# Editing an antibody Fv against mouse Contactin-6

The binder covered a face of a fibronectin type-III domain from mouse Contactin-6, where strands displayed aromatic and aliphatic side chains beside a loop rich in serine and proline. Charged residues lay around this patch. Structures and binding changes alike were predicted by computer, not measured in the lab.

Target sequence: APRGTSVQSFSASEMEVSWNAIAWNRNTGRVLGYEVLYWTDNSKESMIGKIRVSGNVTTKNITGLRANTIYFASVRAYNTAGTGPSSLPVNVTTKKS

Starting Fv: VH: QVQLQESGPGLVKPSETLSLTCTVSGFSSDLDYDHWVRQAPGKGLEWLGVIDVIGEADYNTPFTSRLTISVDTSKNQFSLKLSSVTAADTAVYYCARLTRTSIDHWGQGTLVTVSS VL: EIVLTQSPDFQSVTPKEKVTITCRASQSVRINLHWYQQKPDQSPKLLIKHASLSVSGIPSRFSGSGSGTDFTLTINSLEAEDAATYYCQQTHTLPYTFGQGTKLEIK

The predicted pose of the binder on its target:
């Protein structure tokens, strides 16, 4: 799992998720990219947001979020074999509108 | 319904290894994390460590040299091994699951006594 | 390591009264503070998550507040069945930690 995952929000509709890159190792090979997962406390599993970014990216600004709402986020790497384990979730509350 | 059940010997001799297994029933998510927590008789709760579905673990600082947590996904089990035990390791051991929002599922706990 | 200090350690209370238990963190845990109830010979039971969020199946008399370093669990009208030990837990920073506990008895 990516280490150093963090999240912050400076607006009523956005949050920025950041993480540290995963170094190559012989078990995973080269990381192709990362998948950022995000949800709210009452979200069903099928409603978890998922956004992929390329392997040279370690931050993602997620938009279109509800104001004054707690959002949870987690990050996992992927390669040609599939996805790795997700980081321990972090959370932030978006601003009031 | 997720349910967790601890199993293992209730008595362990000093200097030996305490070994426990938690069997999990019900569905799981790749966002779930499994924990071990213990409680010495008459004392508070002490967090021991966490493991994910692929076997990456993090341990509480005092236990990094003695504690191993492992997972066997084919059996829906995760395990605890604590080496070089003393009487101070006598406690009720709980397994628990952190879901993507909270630790919401606990086993019943199993008492392990370290005695000669 | 983040230390959680609960207050009081022990409280004897009359039914129907309002009970307040506090938890102070040695550094900010934002809202990542959870409250558990534990009765003798039972596993801990989650009451409040993320400082103030409700948990399904928990009576509405239990509520939580706070953020950062200062947190409060409130039992609005105490019932006899609420006699138990209460723990706060932080999940902001590994290693996760628990408060020392607050034992609540009924007069």
């Amino acid at each position: 799992a990516p280490r150093g995952t963090s999240v912050q929000s400076f607006s009523a509709s956005e949050m920025e998720v950041s993480w540290n890159a995963i170094a190559w190792n012989r078990n995973t090979g080269r990381v192709l990219g990362y998948e950022v997962l995000y949800w709210t406390d009452n979200s069903k599993e099928s409603m978890i947001g998922k956004i992929r970014v390329s392997g040279n990216v370690t931050t993602k600004n997620i938009t279109g979020l509800r104001a004054n709402t707690i959002y949870f986020a987690s990050v996992r790497a992927y390669n040609t074999a599939g996805t790795g384990p997700s980081s321990l979730p972090v959370n932030v509350t978006t601003k009031k509108s | 319904q997720v349910q967790l059940q601890e199993s293992g010997p209730g008595l362990v001799k000093p200097s030996e290894t305490l070994s426990l297994t938690c069997t999990v029933s019900g569905f799981s998510s790749d966002l779930d994390y499994d924990h071990w927590v213990r409680q010495a008789p008459g004392k508070g709760l002490e967090w021991l460590g966490v493991i994910d579905v692929i076997g990456e673990a993090d341990y509480n600082t005092p236990f990094t040299s003695r504690l191993t947590i492992s997972v066997d996904t084919s059996k829906n089990q995760f395990s605890l091994k604590l080496s070089s035990v003393t009487a101070a390791d006598t406690a009720v051991y709980y397994c628990a699951r952190l879901t993507r929002t909270s630790i919401d599922h606990w086993g019943q706990g199993t008492l392990v006594t370290v005695s000669s | 390591e983040i230390v959680l200090t609960q207050s009081p350690d022990f409280q004897s209370v009359t039914p129907k009264e309002k009970v307040t238990i506090t938890c102070r963190a040695s550094q900010s845990v934002r809202i990542n503070l959870h409250w558990y109830q534990q009765k003798p010979d039972q596993s801990p039971k989650l009451l409040i998550k993320h400082a103030s969020l409700s948990v399904s199946g928990i009576p509405s008399r239990f509520s939580g507040s706070g953020s950062g370093t200062d947190f409060t669990l409130t039992i609005n009208s105490l019932e006899a069945e609420d006699a138990a030990t209460y723990y706060c837990q932080q999940t902001h920073t590994l290693p996760y930690t628990f408060g020392q506990g607050t034992k609540l008895e009924i007069k």

Numbering runs sequentially along each chain, not by an antibody scheme. Binder residues are marked VH or VL, and unmarked residues belong to the target.

At the start, VH covered target L37, W39, I48 and the P85–L88 loop, with salt bridges to R3, E45 and R76. VL covered I70, F72 and N91, and also reached V7, D41 and L88.

## Trial 1: VH R100Y + VL L94V

Compared with the starting design, the binder carrying VH R100Y + VL L94V showed a large loss of predicted affinity. VH R100, in CDR-H3, had lain against W39 and I48, hydrogen-bonded to the S43 backbone and formed a salt bridge with E45. VL L94, in CDR-L3, had touched L88. The edited binder could not be placed reliably. Tyrosine lacks arginine's charge and valine has less reach than leucine, so either edit could have contributed.

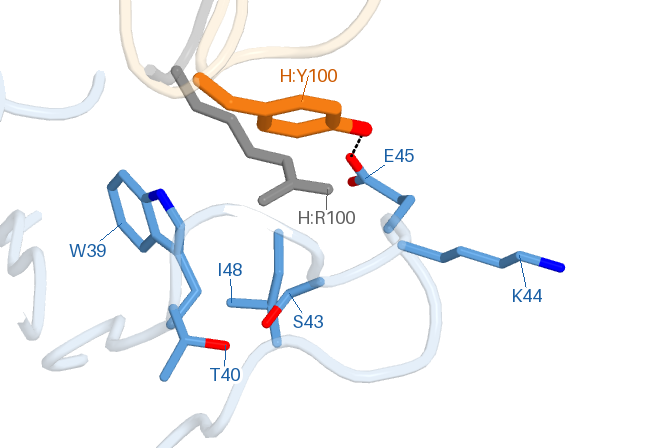
VH R100Y near target W39, S43, E45 and I48, with the old side chain gray, the new one orange and target residues blue. Each close-up shows one of several predicted models, with close polar atoms joined by dashes; some don't hold up in repeat predictions, and the text doesn't count them.

## Trial 2: VL I31L + VL H50Q

With VL I31L + VL H50Q in place, the binder was predicted to bind far worse. VL I31, in CDR-L1, had rested on I70 and N91, and VL H50, in CDR-L2, on F72. No dependable bound arrangement emerged. Altered branching or the loss of a ring may have spoiled the fit on these strands.

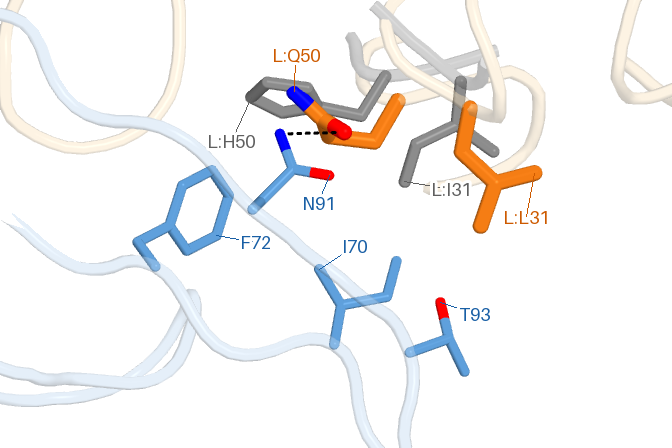
VL I31L + VL H50Q beside target I70, F72, N91 and T93.

## Trial 3: VL L33V

Introduced into the binder, VL L33V improved the computed affinity and was carried forward. Neither side chain at this CDR-L1 position made lasting contact with the target. Elsewhere, VH R100 gained a hydrogen bond to S43. The smaller residue may have let the loops settle differently, but the contacts did not establish how it helped.

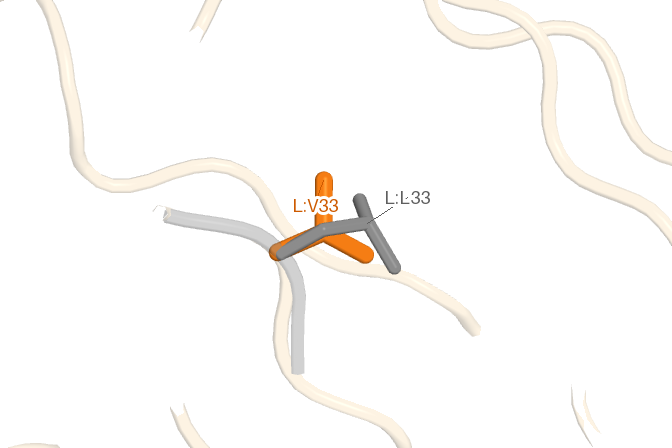
VL L33V, with no target residue near enough to be drawn.

## Trial 4: VH Y33D + VL H50T

Against the best design so far, VH Y33D + VL H50T brought a steep fall in predicted affinity. VH Y33, in CDR-H1, had hydrogen-bonded to the S86 backbone and lain against S87 and L88, while VL H50 had met F72. The new complex was too uncertain to read. Both edits removed rings from hydrophobic neighbours, and aspartate would be costly to bury beside L88, but their effects could not be separated.

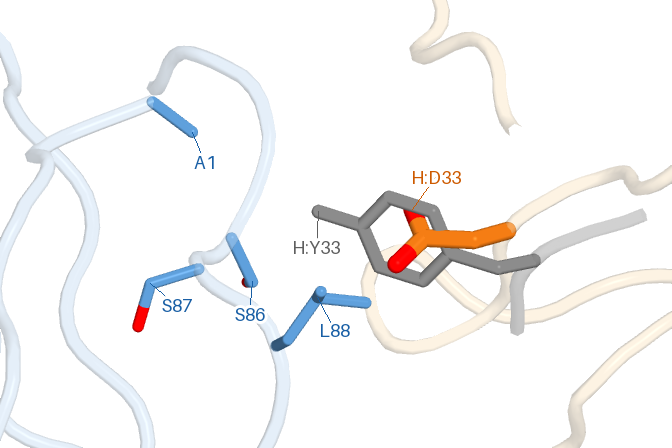
VH Y33D beside target A1, S86, S87 and L88.

## Trial 5: VH D30S + VL R30K

With VH D30S + VL R30K, the binder was expected to bind about as well as before, and the pair was not kept. In CDR-H1, VH S30 replaced the salt bridge to R76 with a hydrogen bond, kept a bond to S86 and added a backbone-to-backbone bond there. VL R30 had bonded to the backbones of V7 and N91, whereas lysine only grazed V7. Gains and losses may have cancelled.

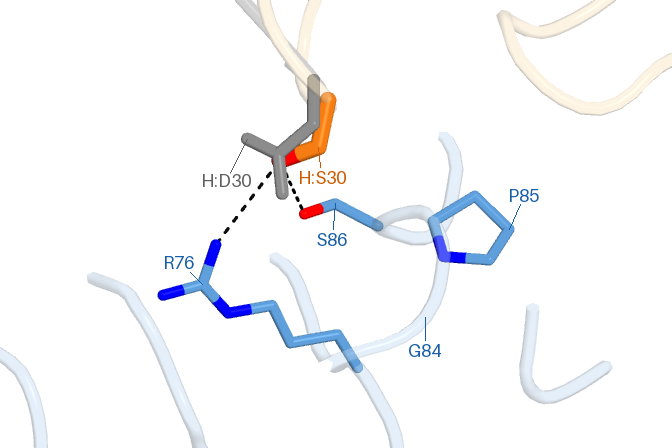
VH D30S near target R76, G84, P85 and S86.

## Trial 6: VH F27S + VH Y33W

Introducing VH F27S + VH Y33W raised the modelled affinity, and both edits joined VL L33V in the best design so far. VH position 27, in CDR-H1, had no persistent target contact before or after. VH W33 kept the bond to the S86 backbone and extended its packing from S87 and L88 to include S86 and P89. VH V50 also met L88, while VH R100 lost its recently gained bond to S43. Broader coverage of the loop was a plausible cause, though neither edit was tested alone.

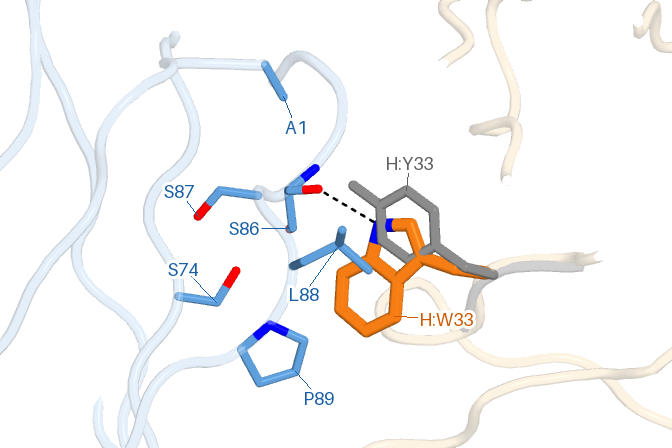
VH Y33W beside target S86, S87, L88 and P89.

## Trial 7: VH T101L + VL H50Y

Relative to the best design so far, the binder carrying VH T101L + VL H50Y lost predicted affinity. VH T101, in CDR-H3, had packed against F72, but leucine lay against D41 instead. VL Y50 retained the histidine's contact with F72, and VH V53 picked up P85. Placing a hydrophobic side chain beside a carboxylate may have been unfavorable, as may the tyrosine's extra bulk.

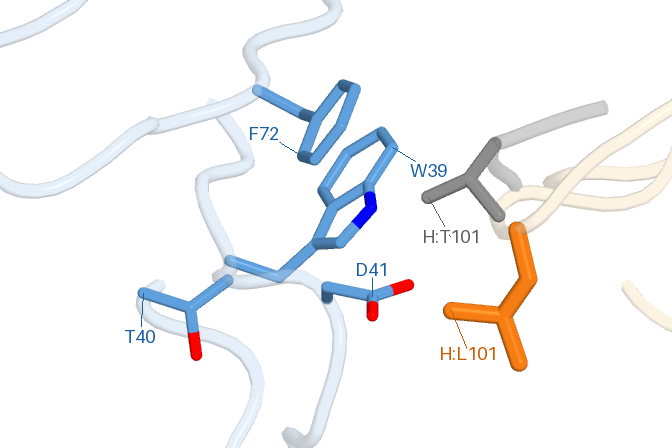
VH T101L near target W39, T40, D41 and F72.

## Trial 8: VL H50M

With VL H50M as the only edit, the binder was predicted to bind worse. Methionine still touched F72, but VL L53 lost I70, and VL R30 gave up its bond to the V7 backbone while gaining one to N91. Merely reaching F72 seemed insufficient. The compact histidine ring may also have helped seat the neighbouring residues.

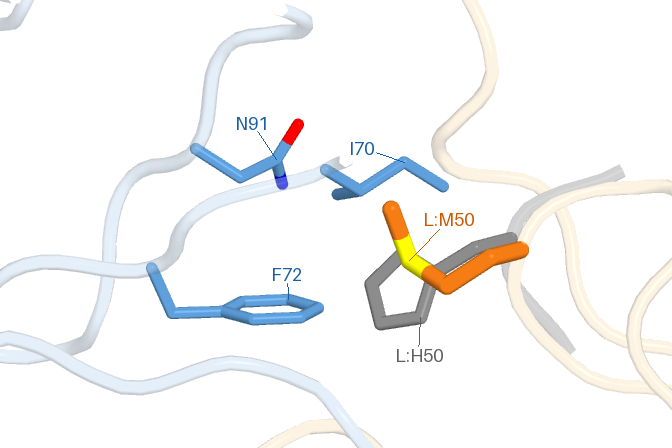
VL H50M beside target I70, F72 and N91.

## Trial 9: VH L31H + VL R30M

Once introduced, VH L31H + VL R30M severely compromised the computed affinity. VH L31, in CDR-H1, had nestled against L37 and W39, whereas the more polar histidine found no stable partner. VL M30, lacking arginine's side-chain donors, lost the bonds to the V7 and N91 backbones and only brushed N91. Lost hydrophobic packing was a likely factor, since those bonds had also disappeared in trial 5 without a net penalty, but neither edit was isolated.

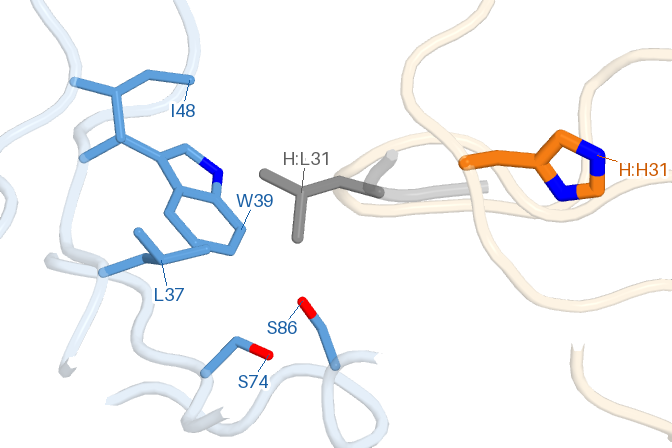
VH L31H near target L37, W39 and I48.

## Trial 10: VL I31A + VL H50L

In comparison with the best design so far, VL I31A + VL H50L lowered predicted affinity. VL I31 had rested on I70, which alanine was apparently too short to reach. VL L50 stayed against F72, yet VL L53 lost I70 and VH L31 lost L37. Thinner coverage of the hydrophobic strands could explain the decline.

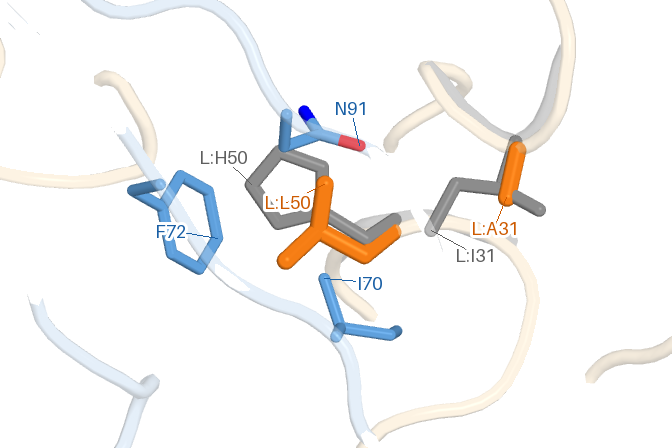
VL I31A + VL H50L beside target I70, F72 and N91.

## Trial 11: VH W33Y + VH E56Q

With VH W33Y + VH E56Q in place, the binder was expected to bind much more weakly. VH Y33 kept the bond to the S86 backbone and added one to that of L88, but no longer covered P89. In CDR-H2, VH E56 had bonded to the A1 backbone, whereas neutral glutamine scarcely reached it. Either loss may have mattered, and the added hydrogen bond did not make up the difference.

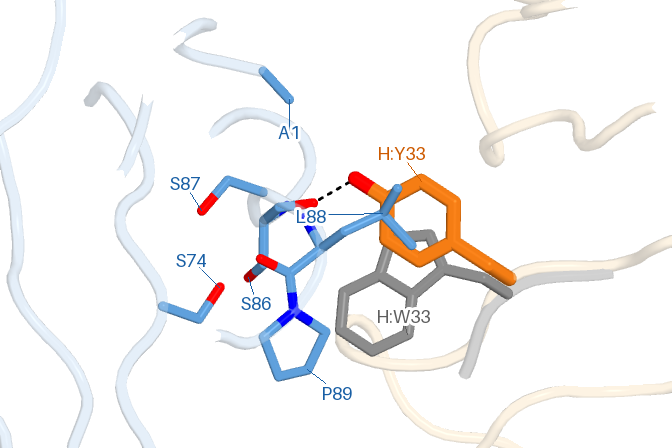
VH W33Y near target A1, S86, S87, L88 and P89.

## Trial 12: VH W33F + VH L98Q

Introduced together, VH W33F + VH L98Q improved the predicted affinity and were carried forward. VH F33 gave up the contacts with S86, including the hydrogen bond, but still covered S87, L88 and P89. In CDR-H3, VH L98 had packed against P89, while glutamine only skimmed L88 and P89. VH T101 gained W39, and VH D52 lost P85. The ring's packing seemed more important than its hydrogen bonding, although these mixed changes did not clearly explain the gain or assign it to either edit.

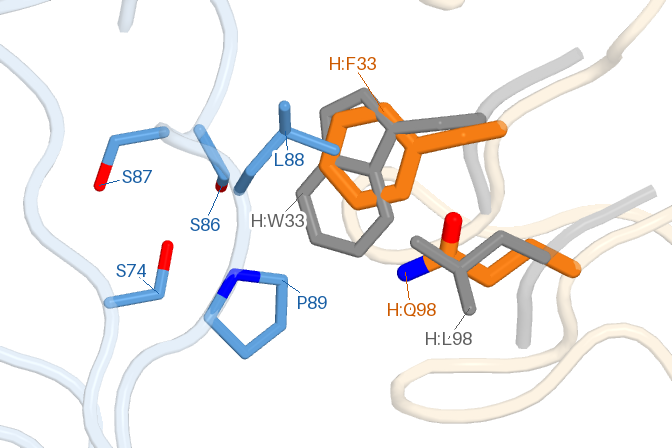
VH W33F + VH L98Q beside target S74, S86, S87, L88 and P89.

## Trial 13: VL I31Y + VL H50Q

Set against the best design so far, the binder carrying VL I31Y + VL H50Q showed a large drop in modelled affinity. VL I31 had packed against I70 and N91, but tyrosine made only glancing contact with I70 and T93. VL Q50 stayed on F72 and added a hydrogen bond to N91. Tyrosine may have been too bulky, though the glutamine, shared with trial 2, was also suspect.

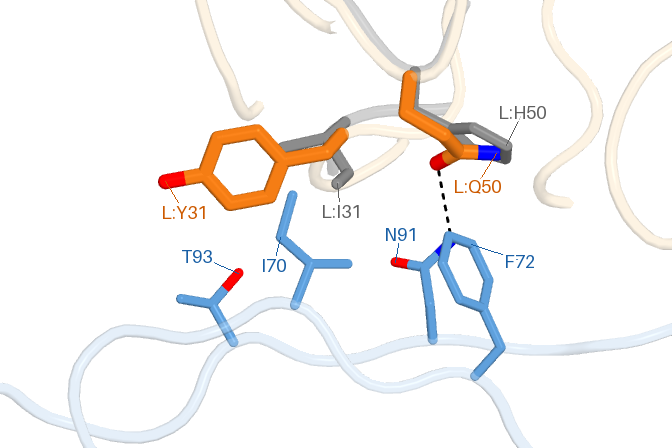
VL I31Y + VL H50Q near target I70, F72, N91 and T93.

## Trial 14: VH D58E + VL L94S

With VH D58E + VL L94S, the binder was predicted to bind less well. VH D58, in CDR-H2, had formed a salt bridge with R3. Glutamate lost it despite having the same charge and only grazed L88, which suggested that length mattered. Small, polar VL S94 lost the leucine's packing on L88, and VL R30 released the V7 backbone. New contacts from VH D30 to S86 and VL Y96 to L88 apparently did not compensate.

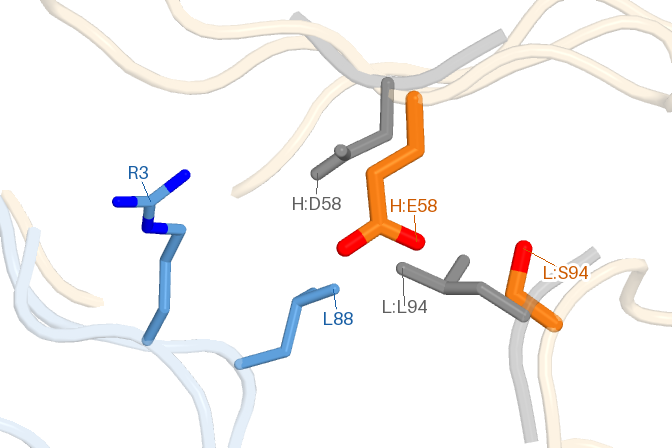
VH D58E + VL L94S beside target R3 and L88.

## Trial 15: VH D30K + VL N32V

Introducing VH D30K + VL N32V sharply reduced the computed affinity. VH K30 lost the salt bridge to R76 and instead hydrogen-bonded to T83 and S86. In CDR-L1, VL N32 had bonded to N91, which valine hardly touched. Because serine had been tolerated at VH position 30, a positive charge near R76 or the missing N91 bond seemed a likelier cause than the lost salt bridge alone.

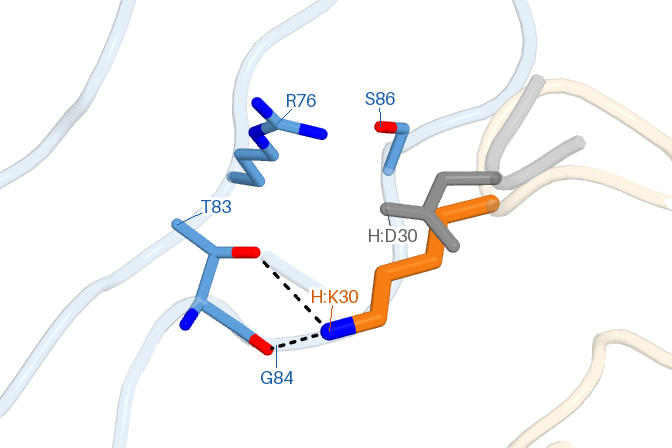
VH D30K near target R76, T83, G84 and S86.

## The final design

The best design overall came from trial 12 and differed from the start by VH F27S + VH Y33F + VH L98Q + VL L33V. It was predicted to bind far better than the starting Fv, and its interface was modelled with confidence.

Final Fv: VH: QVQLQESGPGLVKPSETLSLTCTVSGSSSDLDFDHWVRQAPGKGLEWLGVIDVIGEADYNTPFTSRLTISVDTSKNQFSLKLSSVTAADTAVYYCARQTRTSIDHWGQGTLVTVSS VL: EIVLTQSPDFQSVTPKEKVTITCRASQSVRINVHWYQQKPDQSPKLLIKHASLSVSGIPSRFSGSGSGTDFTLTINSLEAEDAATYYCQQTHTLPYTFGQGTKLEIK

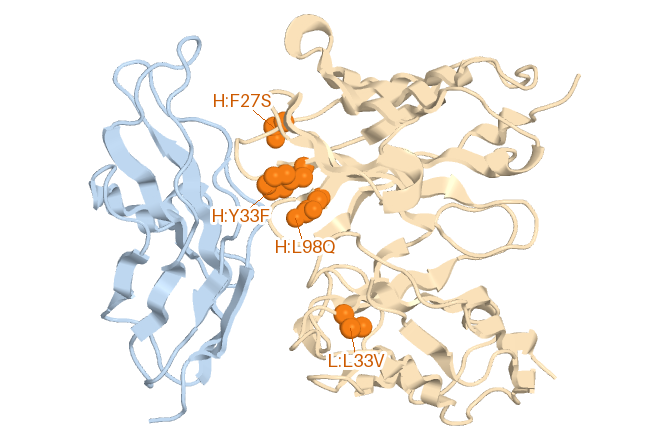
The whole final complex, with the target pale blue, the binder pale orange and side chains that differ from the start as orange spheres.

## What this target wants from a binder

The predictions favored close packing over the target's hydrophobic residues. At VH position 33, that meant an aromatic ring reaching L88 and P89, with hydrogen bonding optional. It also meant VH L31 on L37 and W39, compact VH T101 and VL H50 on F72, VL I31 on I70, and VL L94 on L88.

Around that core, the favored designs kept matched polar partners: VH R100 with E45, VH D58 with R3, VH E56 with the A1 backbone, and VL N32 with N91. Aspartate or serine suited VH position 30, opposite R76. Away from the contact surface, valine was preferred to leucine at VL position 33.

The predictions argued against a positive charge near R76, polar or undersized replacements at VH 31, VL 31 and VL 94, and an acid at VH 33. Every design that replaced VL H50 fared worse. Only VL L33V and VL H50M were tried alone, so the other preferences remain inferences from paired edits.